# Nanobody recognition of the RNA-binding protein YhbY

The target is YhbY, a ribosome assembly RNA-binding protein from Bacillota.

Target sequence: MYESKLRSKQRATLRGVAMKLDPILHIGKGGVIDTVIKQADDVLTARELIKVKVLENCEYDSREVANILSDTLQCEVIQVIGSRIVLYRRNPEKGQYDDYL

Starting nanobody, numbered sequentially along its chain: EVQLLESGGGEVQPGGSLRLSCAASGFTFSDYIMHWYRQAPGKQREWVSTILTDGSAYYASSVKGRFTISRDNAKNTLYLQMSSLRAEDTAVYYCAKDPRPRRLAFRNLYWGQGTLVTVKP

Predicted structure:
Amino acid sequence: MYESKLRSKQRATLRGVAMKLDPILHIGKGGVIDTVIKQADDVLTARELIKVKVLENCEYDSREVANILSDTLQCEVIQVIGSRIVLYRRNPEKGQYDDYL
Amino acid sequence: EVQLLESGGGEVQPGGSLRLSCAASGFTFSDYIMHWYRQAPGKQREWVSTILTDGSAYYASSVKGRFTISRDNAKNTLYLQMSSLRAEDTAVYYCAKDPRPRRLAFRNLYWGQGTLVTVKP
């Protein structure tokens, strides 16, 4: 299982930033299929902080999807609210959110 | 009937290497996401690595950089190359199959019988 490396204050800051993000990925009826995993990996590398939407036809709830993605991609789950998941993974070559943390 | 048969376990010195194999049958191997798990004595079974149908690989932080998961779809075989082995890597290693094609769920997995890896001090 992935273990968080962020403090509570850092997580709260990222939640605030993420409020304005639109979902970049959607998880639908097929669940967490391998193409979705690769897309999530790529966008985490590029953007570091992303929002994912779990569609109503997905058989897994948002927490389950968040856990699958976090465990596989070794990323932080910043927030799970309703159908939306906020994920964070620092890219050492970017550190786009380092000033916030 | 889904069958997963691990082999390649044994005793090794710290810093040593082993290669585990998992022979798969009873399903279209190339269509499924596959995993390695391990269980140390007295501990819960833990995830080690996952390989997608296209060969993309993901690892637990404790083994990243030391272990390599791979697959040979022509031979229906999953592999785990282990290097820089440490005492904490001592465990029974299990091959596991996700139940549905191309999907990752980490639940309702099909399991092999396991192969023991012992890293002696």
């Amino acid at each position: 299982m992935y273990e968080s490396k962020l403090r509570s204050k850092q997580r709260a800051t990222l939640r605030g930033v993420a409020m304005k993000l639109d979902p970049i990925l959607h998880i639908g009826k097929g669940g967490v299929i391998d193409t979705v995993i690769k897309q999530a990996d790529d966008v985490l590398t590029a953007r570091e902080l992303i929002k994912v939407k779990v569609l109503e036809n997905c058989e897994y709830d948002s927490r389950e999807v968040a856990n699958i993605l976090s465990d596989t991609l070794q990323c932080e789950v910043i927030q799970v609210i309703g159908s939306r998941i906020v994920l964070y993974r620092r890219n050492p070559e970017k550190g786009q959110y380092d000033d916030y943390l | 009937e889904v069958q997963l048969l691990e082999s390649g376990g044994g005793e090794v010195q710290p810093g040593g290497s082993l290669r585990l194999s998992c022979a798969a049958s009873g399903f279209t191997f190339s269509d499924y996401i596959m995993h390695w798990y391990r269980q140390a004595p007295g501990k819960q079974r833990e995830w080690v690595s996952t390989i997608l149908t296209d060969g993309s690989a993901y690892y637990a932080s404790s083994v990243k950089g030391r272990f390599t998961i791979s697959r040979d779809n022509a031979k229906n075989t999953l592999y785990l190359q282990m290097s820089s082995l440490r005492a904490e890597d001592t465990a029974v290693y299990y091959c596991a199959k996700d139940p549905r094609p191309r999907r990752l769920a980490f639940r309702n997995l099909y399991w092999g019988q396991g192969t023991l890896v012992t890293v002696k001090p």

Every structure and binding outcome described here is computed rather than measured.

## The CDR2 tyrosine and the CDR3 arginines

In round 1, the binder mutations Y58L/R100Y/R102E are predicted to weaken binding greatly relative to the starting design, which remains the running best. Originally, Y58 in the binder's CDR2 rests on target helix residues I37, T72 and L73. In CDR3, R100 forms a salt bridge with target E59, and R102 makes a backbone-to-backbone hydrogen bond with target D34. The variant cannot be placed reliably, so its contacts are unknown. Removing two positive charges and adding a negative one near acidic target residues is a plausible cost.

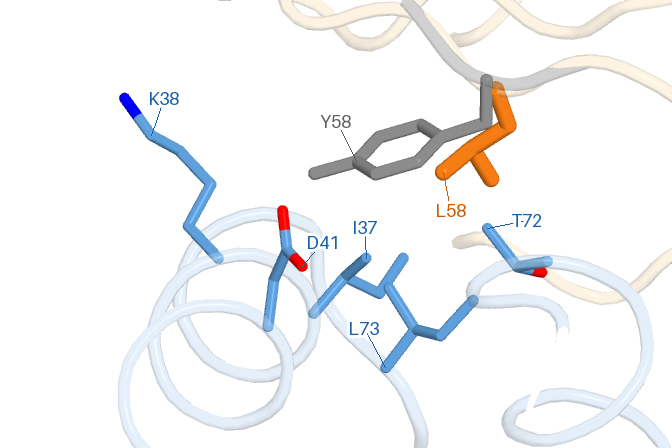
Y58L overlaid on the earlier pose, with the old side chain gray, the new one orange, and target I37, K38, D41, T72 and L73 blue. Here and below, any dashes link polar atoms that lie close in one sampled model; the description keeps to bonds found in a majority of the models.

Round 2, T53Q/R100S/R102L, scores far below the running best. Binder T53 had hydrogen-bonded to target D34, and the longer glutamine may not reproduce that geometry. Serine at 100 cannot replace the salt bridge to target E59. With no dependable model of the complex, the loss cannot be divided among the three mutations.

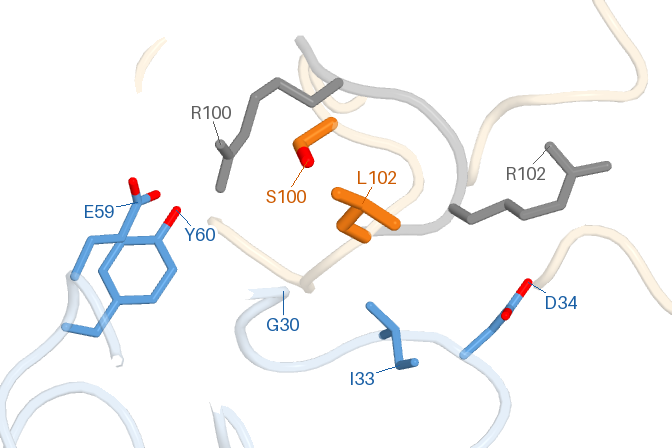
R102L and R100S overlaid on the earlier pose, near target G30, I33, D34, E59 and Y60.

With Y58N/Y59R in round 3, predicted affinity falls steeply, and no clear binding mode emerges. Binder Y59 had only grazed target Q74, whereas Y58 covered the largely nonpolar patch of target I37, T72 and L73. A small, polar asparagine suits that patch poorly, which makes it the likelier cause.

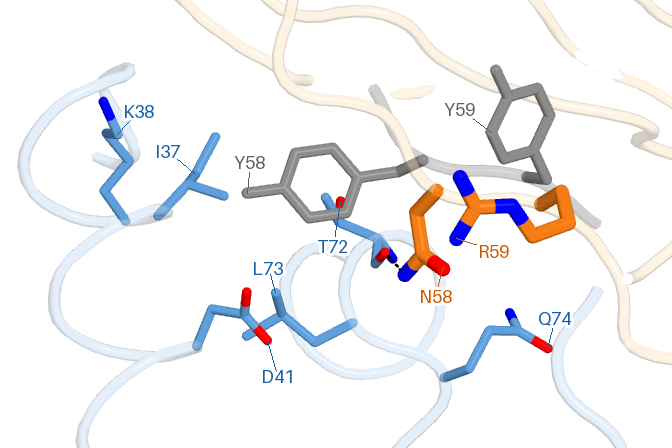
Y58N and Y59R beside target I37, T72, L73 and Q74.

Round 4 tries Y58L/F106H, and the predicted effect is negative. Binder L58 still meets target T72 and L73 but no longer packs against I37. Binder position 106 exchanges nonpolar contact with target I68 for a hydrogen bond to target T72, and the binder's I33 settles against target D34. The new contacts apparently do not repay the lost packing on the two isoleucines.

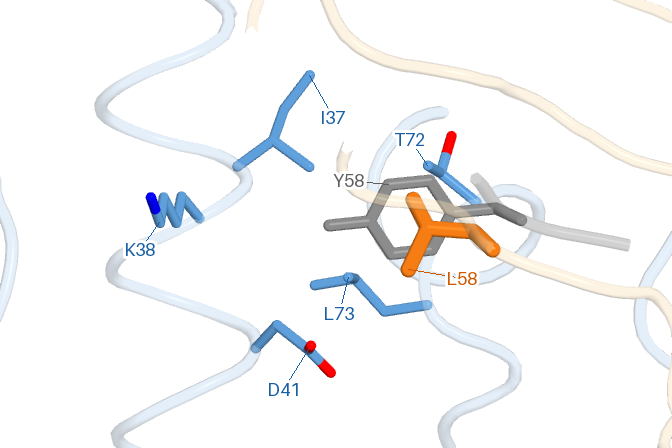
Y58L with target I37, K38, D41, T72 and L73.

R103I/F106K, in round 5, scores far below the running best. Binder R103 had lain against target G30 and hydrogen-bonded to its backbone, while F106 rested on target I68. Isoleucine lacks arginine's reach and side-chain hydrogen-bond donors, and lysine would bring a charge to a nonpolar contact. Either could matter, but the variant's placement is too uncertain to tell.

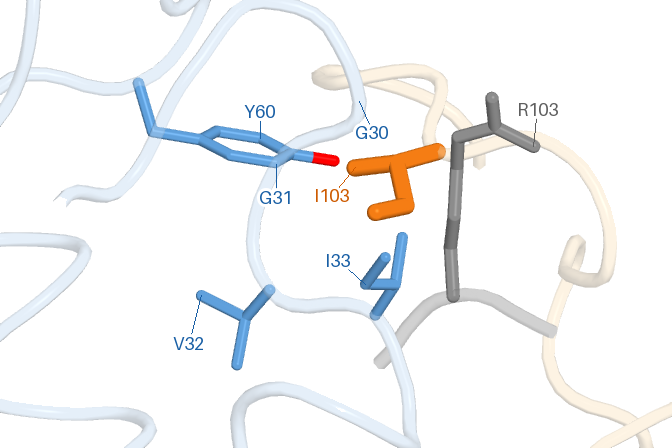
R103I overlaid on the earlier pose, near target G30, G31, V32, I33 and Y60.

## The nonpolar surface around target I37 and I68

Round 6 introduces D54Q/L104W, with a strongly negative predicted effect. In the running best, binder L104 pairs its backbone with that of target V32 and sets its side chain among target I37, I68 and T72. Tryptophan may be too large for this space. Glutamine at 54 also removes the charge behind a salt bridge to target K38. No trustworthy pose is available to check either explanation.

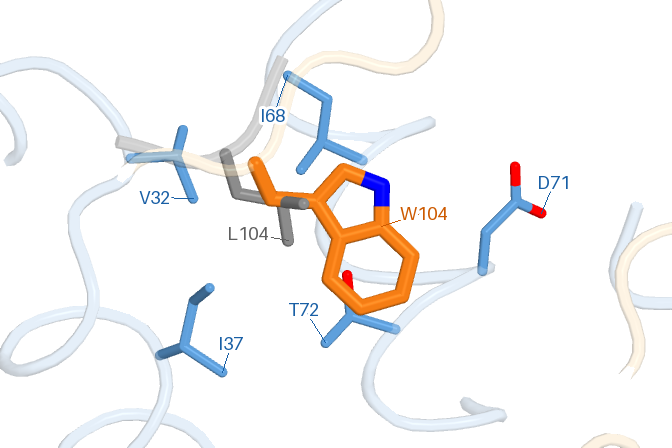
L104W among target V32, I37, I68, D71 and T72.

In round 7, Y58L/L104P is predicted to weaken binding severely, and the docking is unresolved. Proline has no backbone NH and restricts the loop's shape, so it could disrupt both the hydrogen bond to target V32 and the packing beside it. Y58L was part of a milder loss in round 4, which points toward the proline without isolating it.

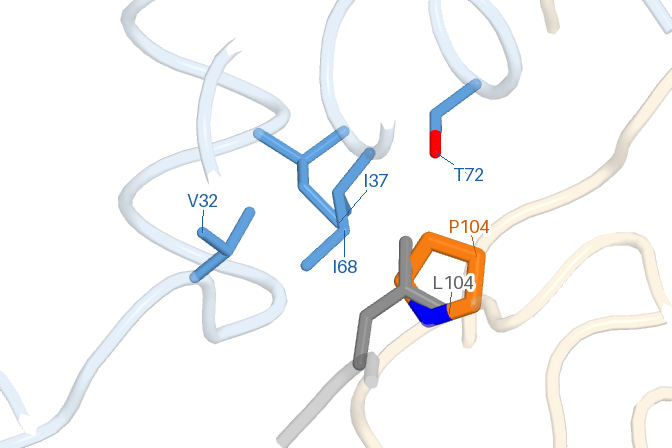
L104P with target V32, I37, I68 and T72.

Predicted affinity falls sharply in round 8 with D54E/Y58M/R102Y. Glutamate keeps the charge that paired with target K38 but holds it farther out. Methionine is nonpolar but lacks the flat ring that covered target I37, T72 and L73. Position 102 met target D34 through its backbone, which tyrosine could in principle still do. The variant has no convincing pose, and the old contacts do not identify a cause.

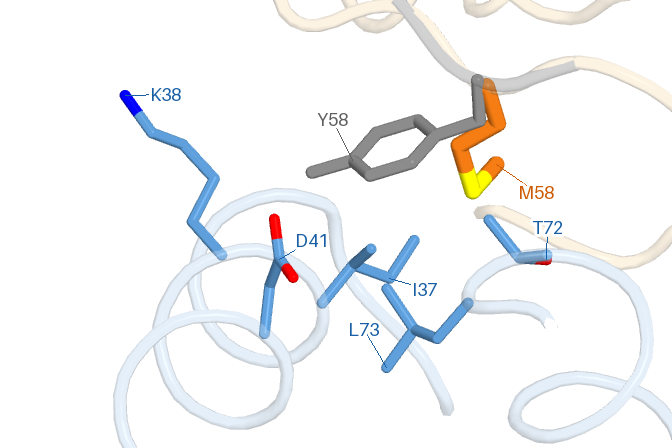
Y58M overlaid on the earlier pose, facing target I37, K38, D41, T72 and L73.

Round 9 brings I33N/Y58F/L104I, which scores above the starting design and becomes the running best. In CDR1, the binder's I33 had only brushed target D34, and N33 now hydrogen-bonds to it. F58 keeps the tyrosine's packing and adds target D41, so the hydroxyl appears dispensable. I104 preserves the backbone bond to target V32 and the contacts with target I37, I68 and T72. Binder R103 also gains packing against the target's I33. The set seems to give an acidic residue a polar partner while preserving the nonpolar fit, though no single mutation can take the credit.

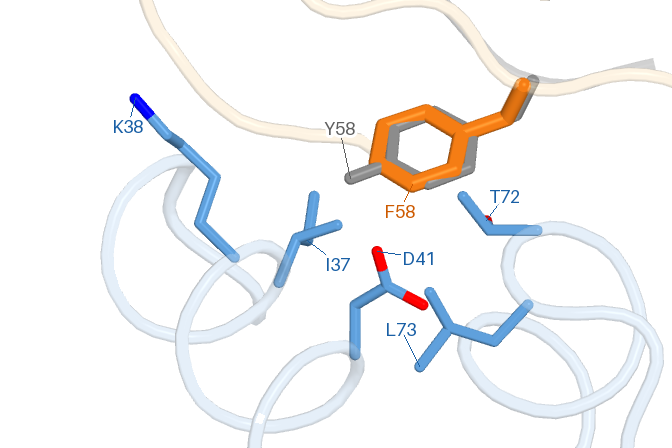
Y58F beside target I37, K38, D41, T72 and L73.

## CDR3 and the edge at target Y60 and E64

In round 10, D54S/Y59E/R107S has a strongly negative predicted effect on the new running best. Binder D54 had paired with target K38, and R107 had paired with target E64 while leaning on target Y60. Short, neutral serines can form neither salt bridge. Y59E alters a marginal contact with target Q74, so the lost charge pairs are the more natural explanation, although the complex cannot be modelled with confidence.

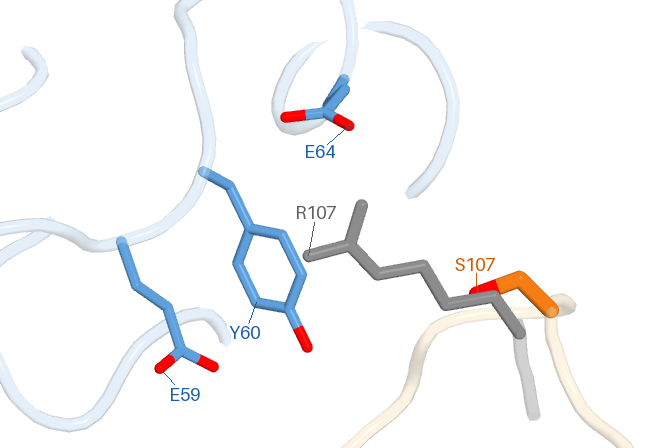
R107S near target E59, Y60 and E64.

Round 11, F106L/R107K, is predicted to strengthen binding, and both mutations are carried forward. In the preceding model, binder F106 lies against target I68, D71 and T72, which L106 only skims. K107 retains the salt bridge to target E64 but gives up the packing on target Y60. Elsewhere, binder framework residue S61 gains a hydrogen bond to target Q74. The thinner local contacts do not explain the gain; perhaps smaller side chains let the nanobody seat itself a little differently.

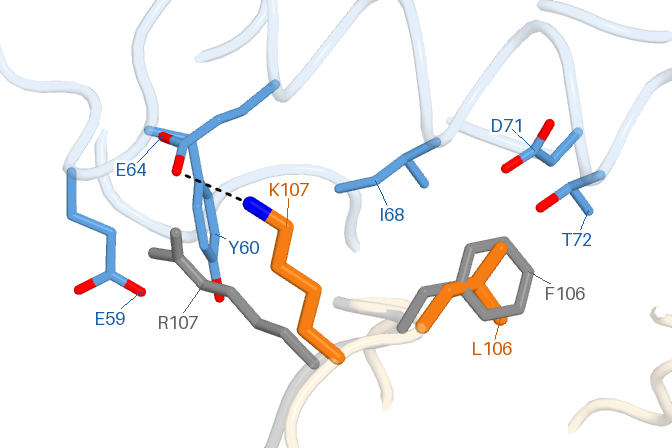
F106L and R107K with target Y60, E64, I68, D71 and T72.

With R102N/A105L in round 12, predicted affinity rises, and this variant becomes the running best. Binder N102 keeps the backbone hydrogen bond with target D34, so that contact does not require arginine. A105 had scarcely reached target Y60 and I68, whereas L105 packs against Y60, and binder R100 gains a hydrogen bond to the same tyrosine. Fuller engagement of Y60 is a reasonable explanation, though the two mutations are not tested separately.

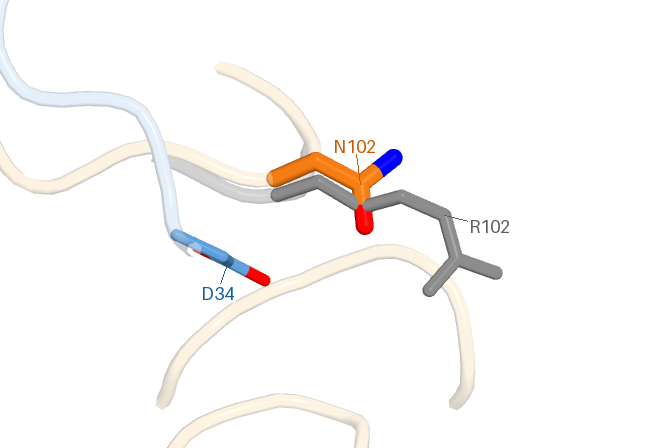
R102N next to target D34.

## Side chains of CDR2 and CDR3 along the target helices

Round 13 applies F58R/I104W/K107A, which scores far below the running best. Arginine puts a charge where binder F58 covered target I37, D41, T72 and L73. Tryptophan adds bulk where I104 fitted against target I37 and I68, and alanine cannot form the salt bridge to target E64. Any of these could account for the lack of a credible pose.

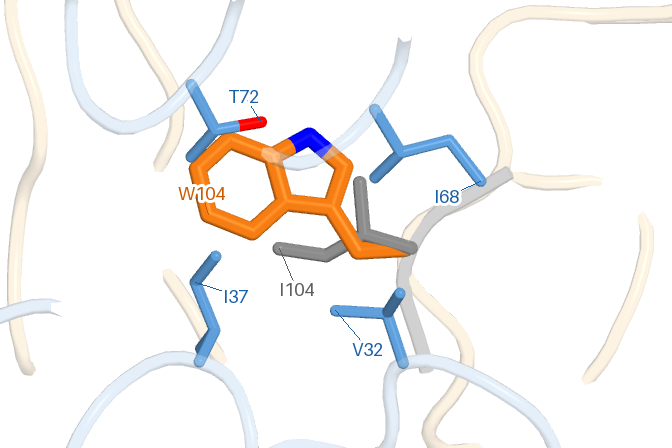
I104W overlaid on the earlier pose, among target V32, I37, I68 and T72.

For L52F/Y59R in round 14, the predicted effect is strongly negative. Binder L52 had nestled against target D34, I37 and K38, where a rigid phenyl ring may crowd the helix. The variant's orientation is uncertain, however, and Y59R also appeared in the large loss of round 3. It cannot be assumed harmless simply because the tyrosine's contact with target Q74 is faint.

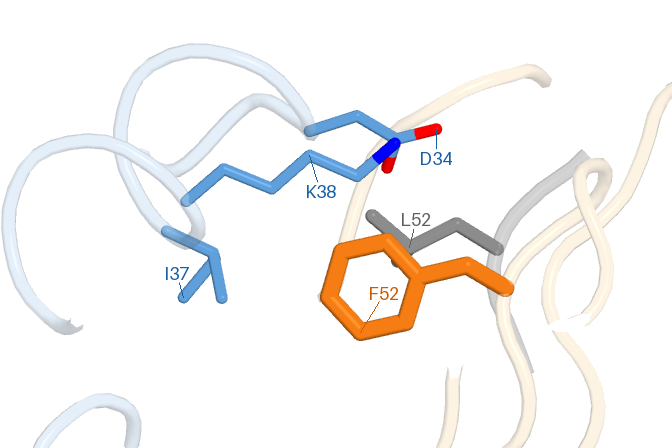
L52F facing target D34, I37 and K38.

Round 15, L105Y/K107H, is predicted to weaken binding greatly. Binder Y105 still lies against target Y60, as the leucine did, but H107 loses the salt bridge to target E64 and finds no lasting partner. Histidine is shorter than lysine and mostly uncharged at neutral pH. This suggests that position 107 needs both reach and positive charge, although the larger residue at 105 may carry its own cost.

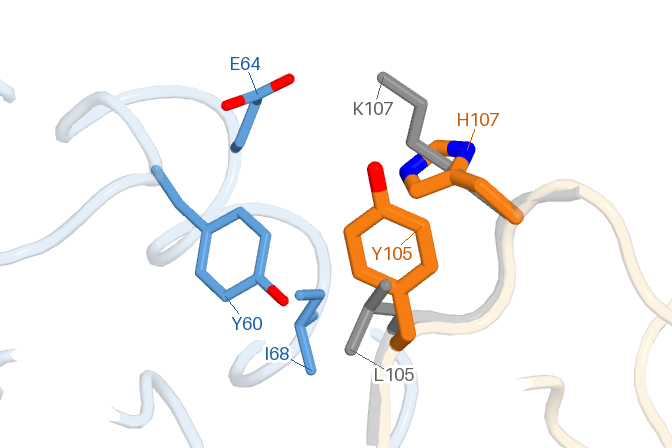
L105Y and K107H with target Y60, E64 and I68.

In round 16, T53S/F58S makes predicted affinity fall steeply, leaving no well-defined complex. Serine at 53 retains a hydroxyl that could still serve target D34. Serine at 58 removes the whole ring from the surface around target I37, T72 and L73, and is the more probable source of the loss.

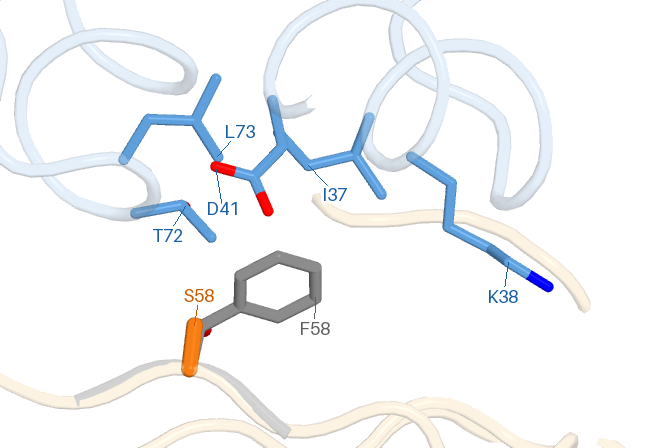
F58S overlaid on the earlier pose, near target I37, K38, D41, T72 and L73.

Round 17 tests F58L/Y59G, which scores below the running best. Binder L58 makes only glancing contact with target I37, D41, T72 and L73, where phenylalanine had packed. G59, like the tyrosine before it, hardly engages target Q74. Binder I104 gains contact with target T72, but R103 loses a backbone hydrogen bond to target D34. As in round 4, leucine seems to cover this patch less well than an aromatic ring.

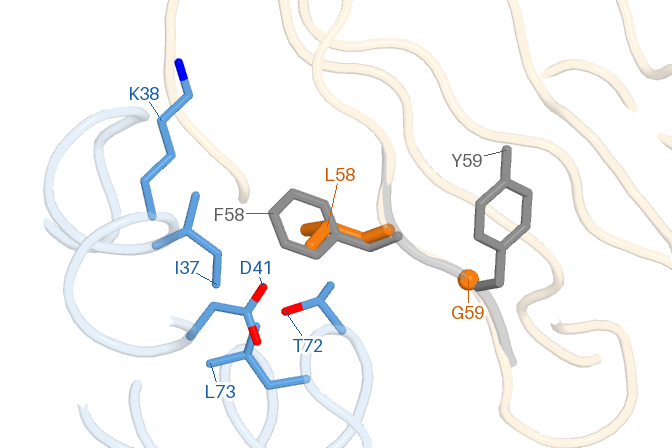
F58L and Y59G beside target I37, D41, T72, L73 and Q74.

## The interface as a whole

The best design overall comes from round 12. It carries I33N/Y58F/R102N/L104I/A105L/F106L/R107K, scores far above the start and has a confidently predicted interface.

Final sequence: EVQLLESGGGEVQPGGSLRLSCAASGFTFSDYNMHWYRQAPGKQREWVSTILTDGSAFYASSVKGRFTISRDNAKNTLYLQMSSLRAEDTAVYYCAKDPRPNRILLKNLYWGQGTLVTVKP

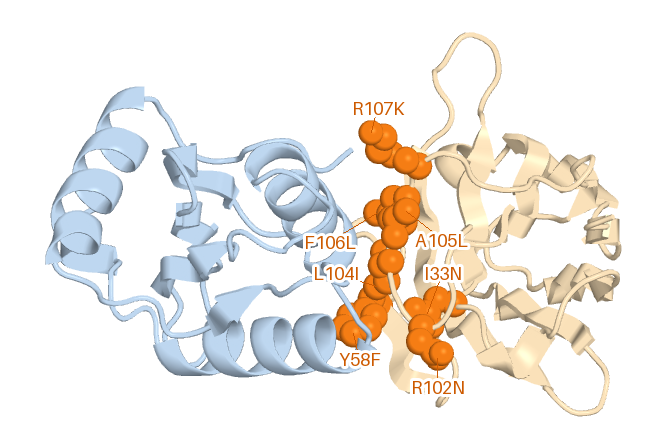
The whole final complex, with the target pale blue, the binder pale orange and side chains that differ from the start as orange spheres.

The predictions favor a binder that covers the nonpolar faces of the target's helices with closely fitted side chains. That means an aromatic ring at binder position 58, against target I37, T72 and L73, and isoleucine or leucine at 104, against target I37 and I68. Leucines at 52 and 105 extend the packing to target K38 and Y60, respectively, and framework W47 rests on target D71, T72 and Q74.

Around this core, the predictions favor complementary charges: binder D54 for target K38, binder R100 for target E59, and lysine or arginine at 107 for target E64. Binder N33 and T53 supply hydrogen bonds to target D34, and S61 does so to target Q74. The CDR3 backbone itself pairs with target D34 at position 102 and target V32 at 104, while binder R103 reaches the backbone of target G30.

The lower-scoring designs suggest avoiding a nonaromatic residue at binder position 58, tryptophan or proline at 104, extra bulk at 52, polar residues at 106, and the removal of salt-bridging charges. Because every round changes several residues together, these preferences are inferences, firmest where the pattern recurs, as it does at 58, 104 and 107.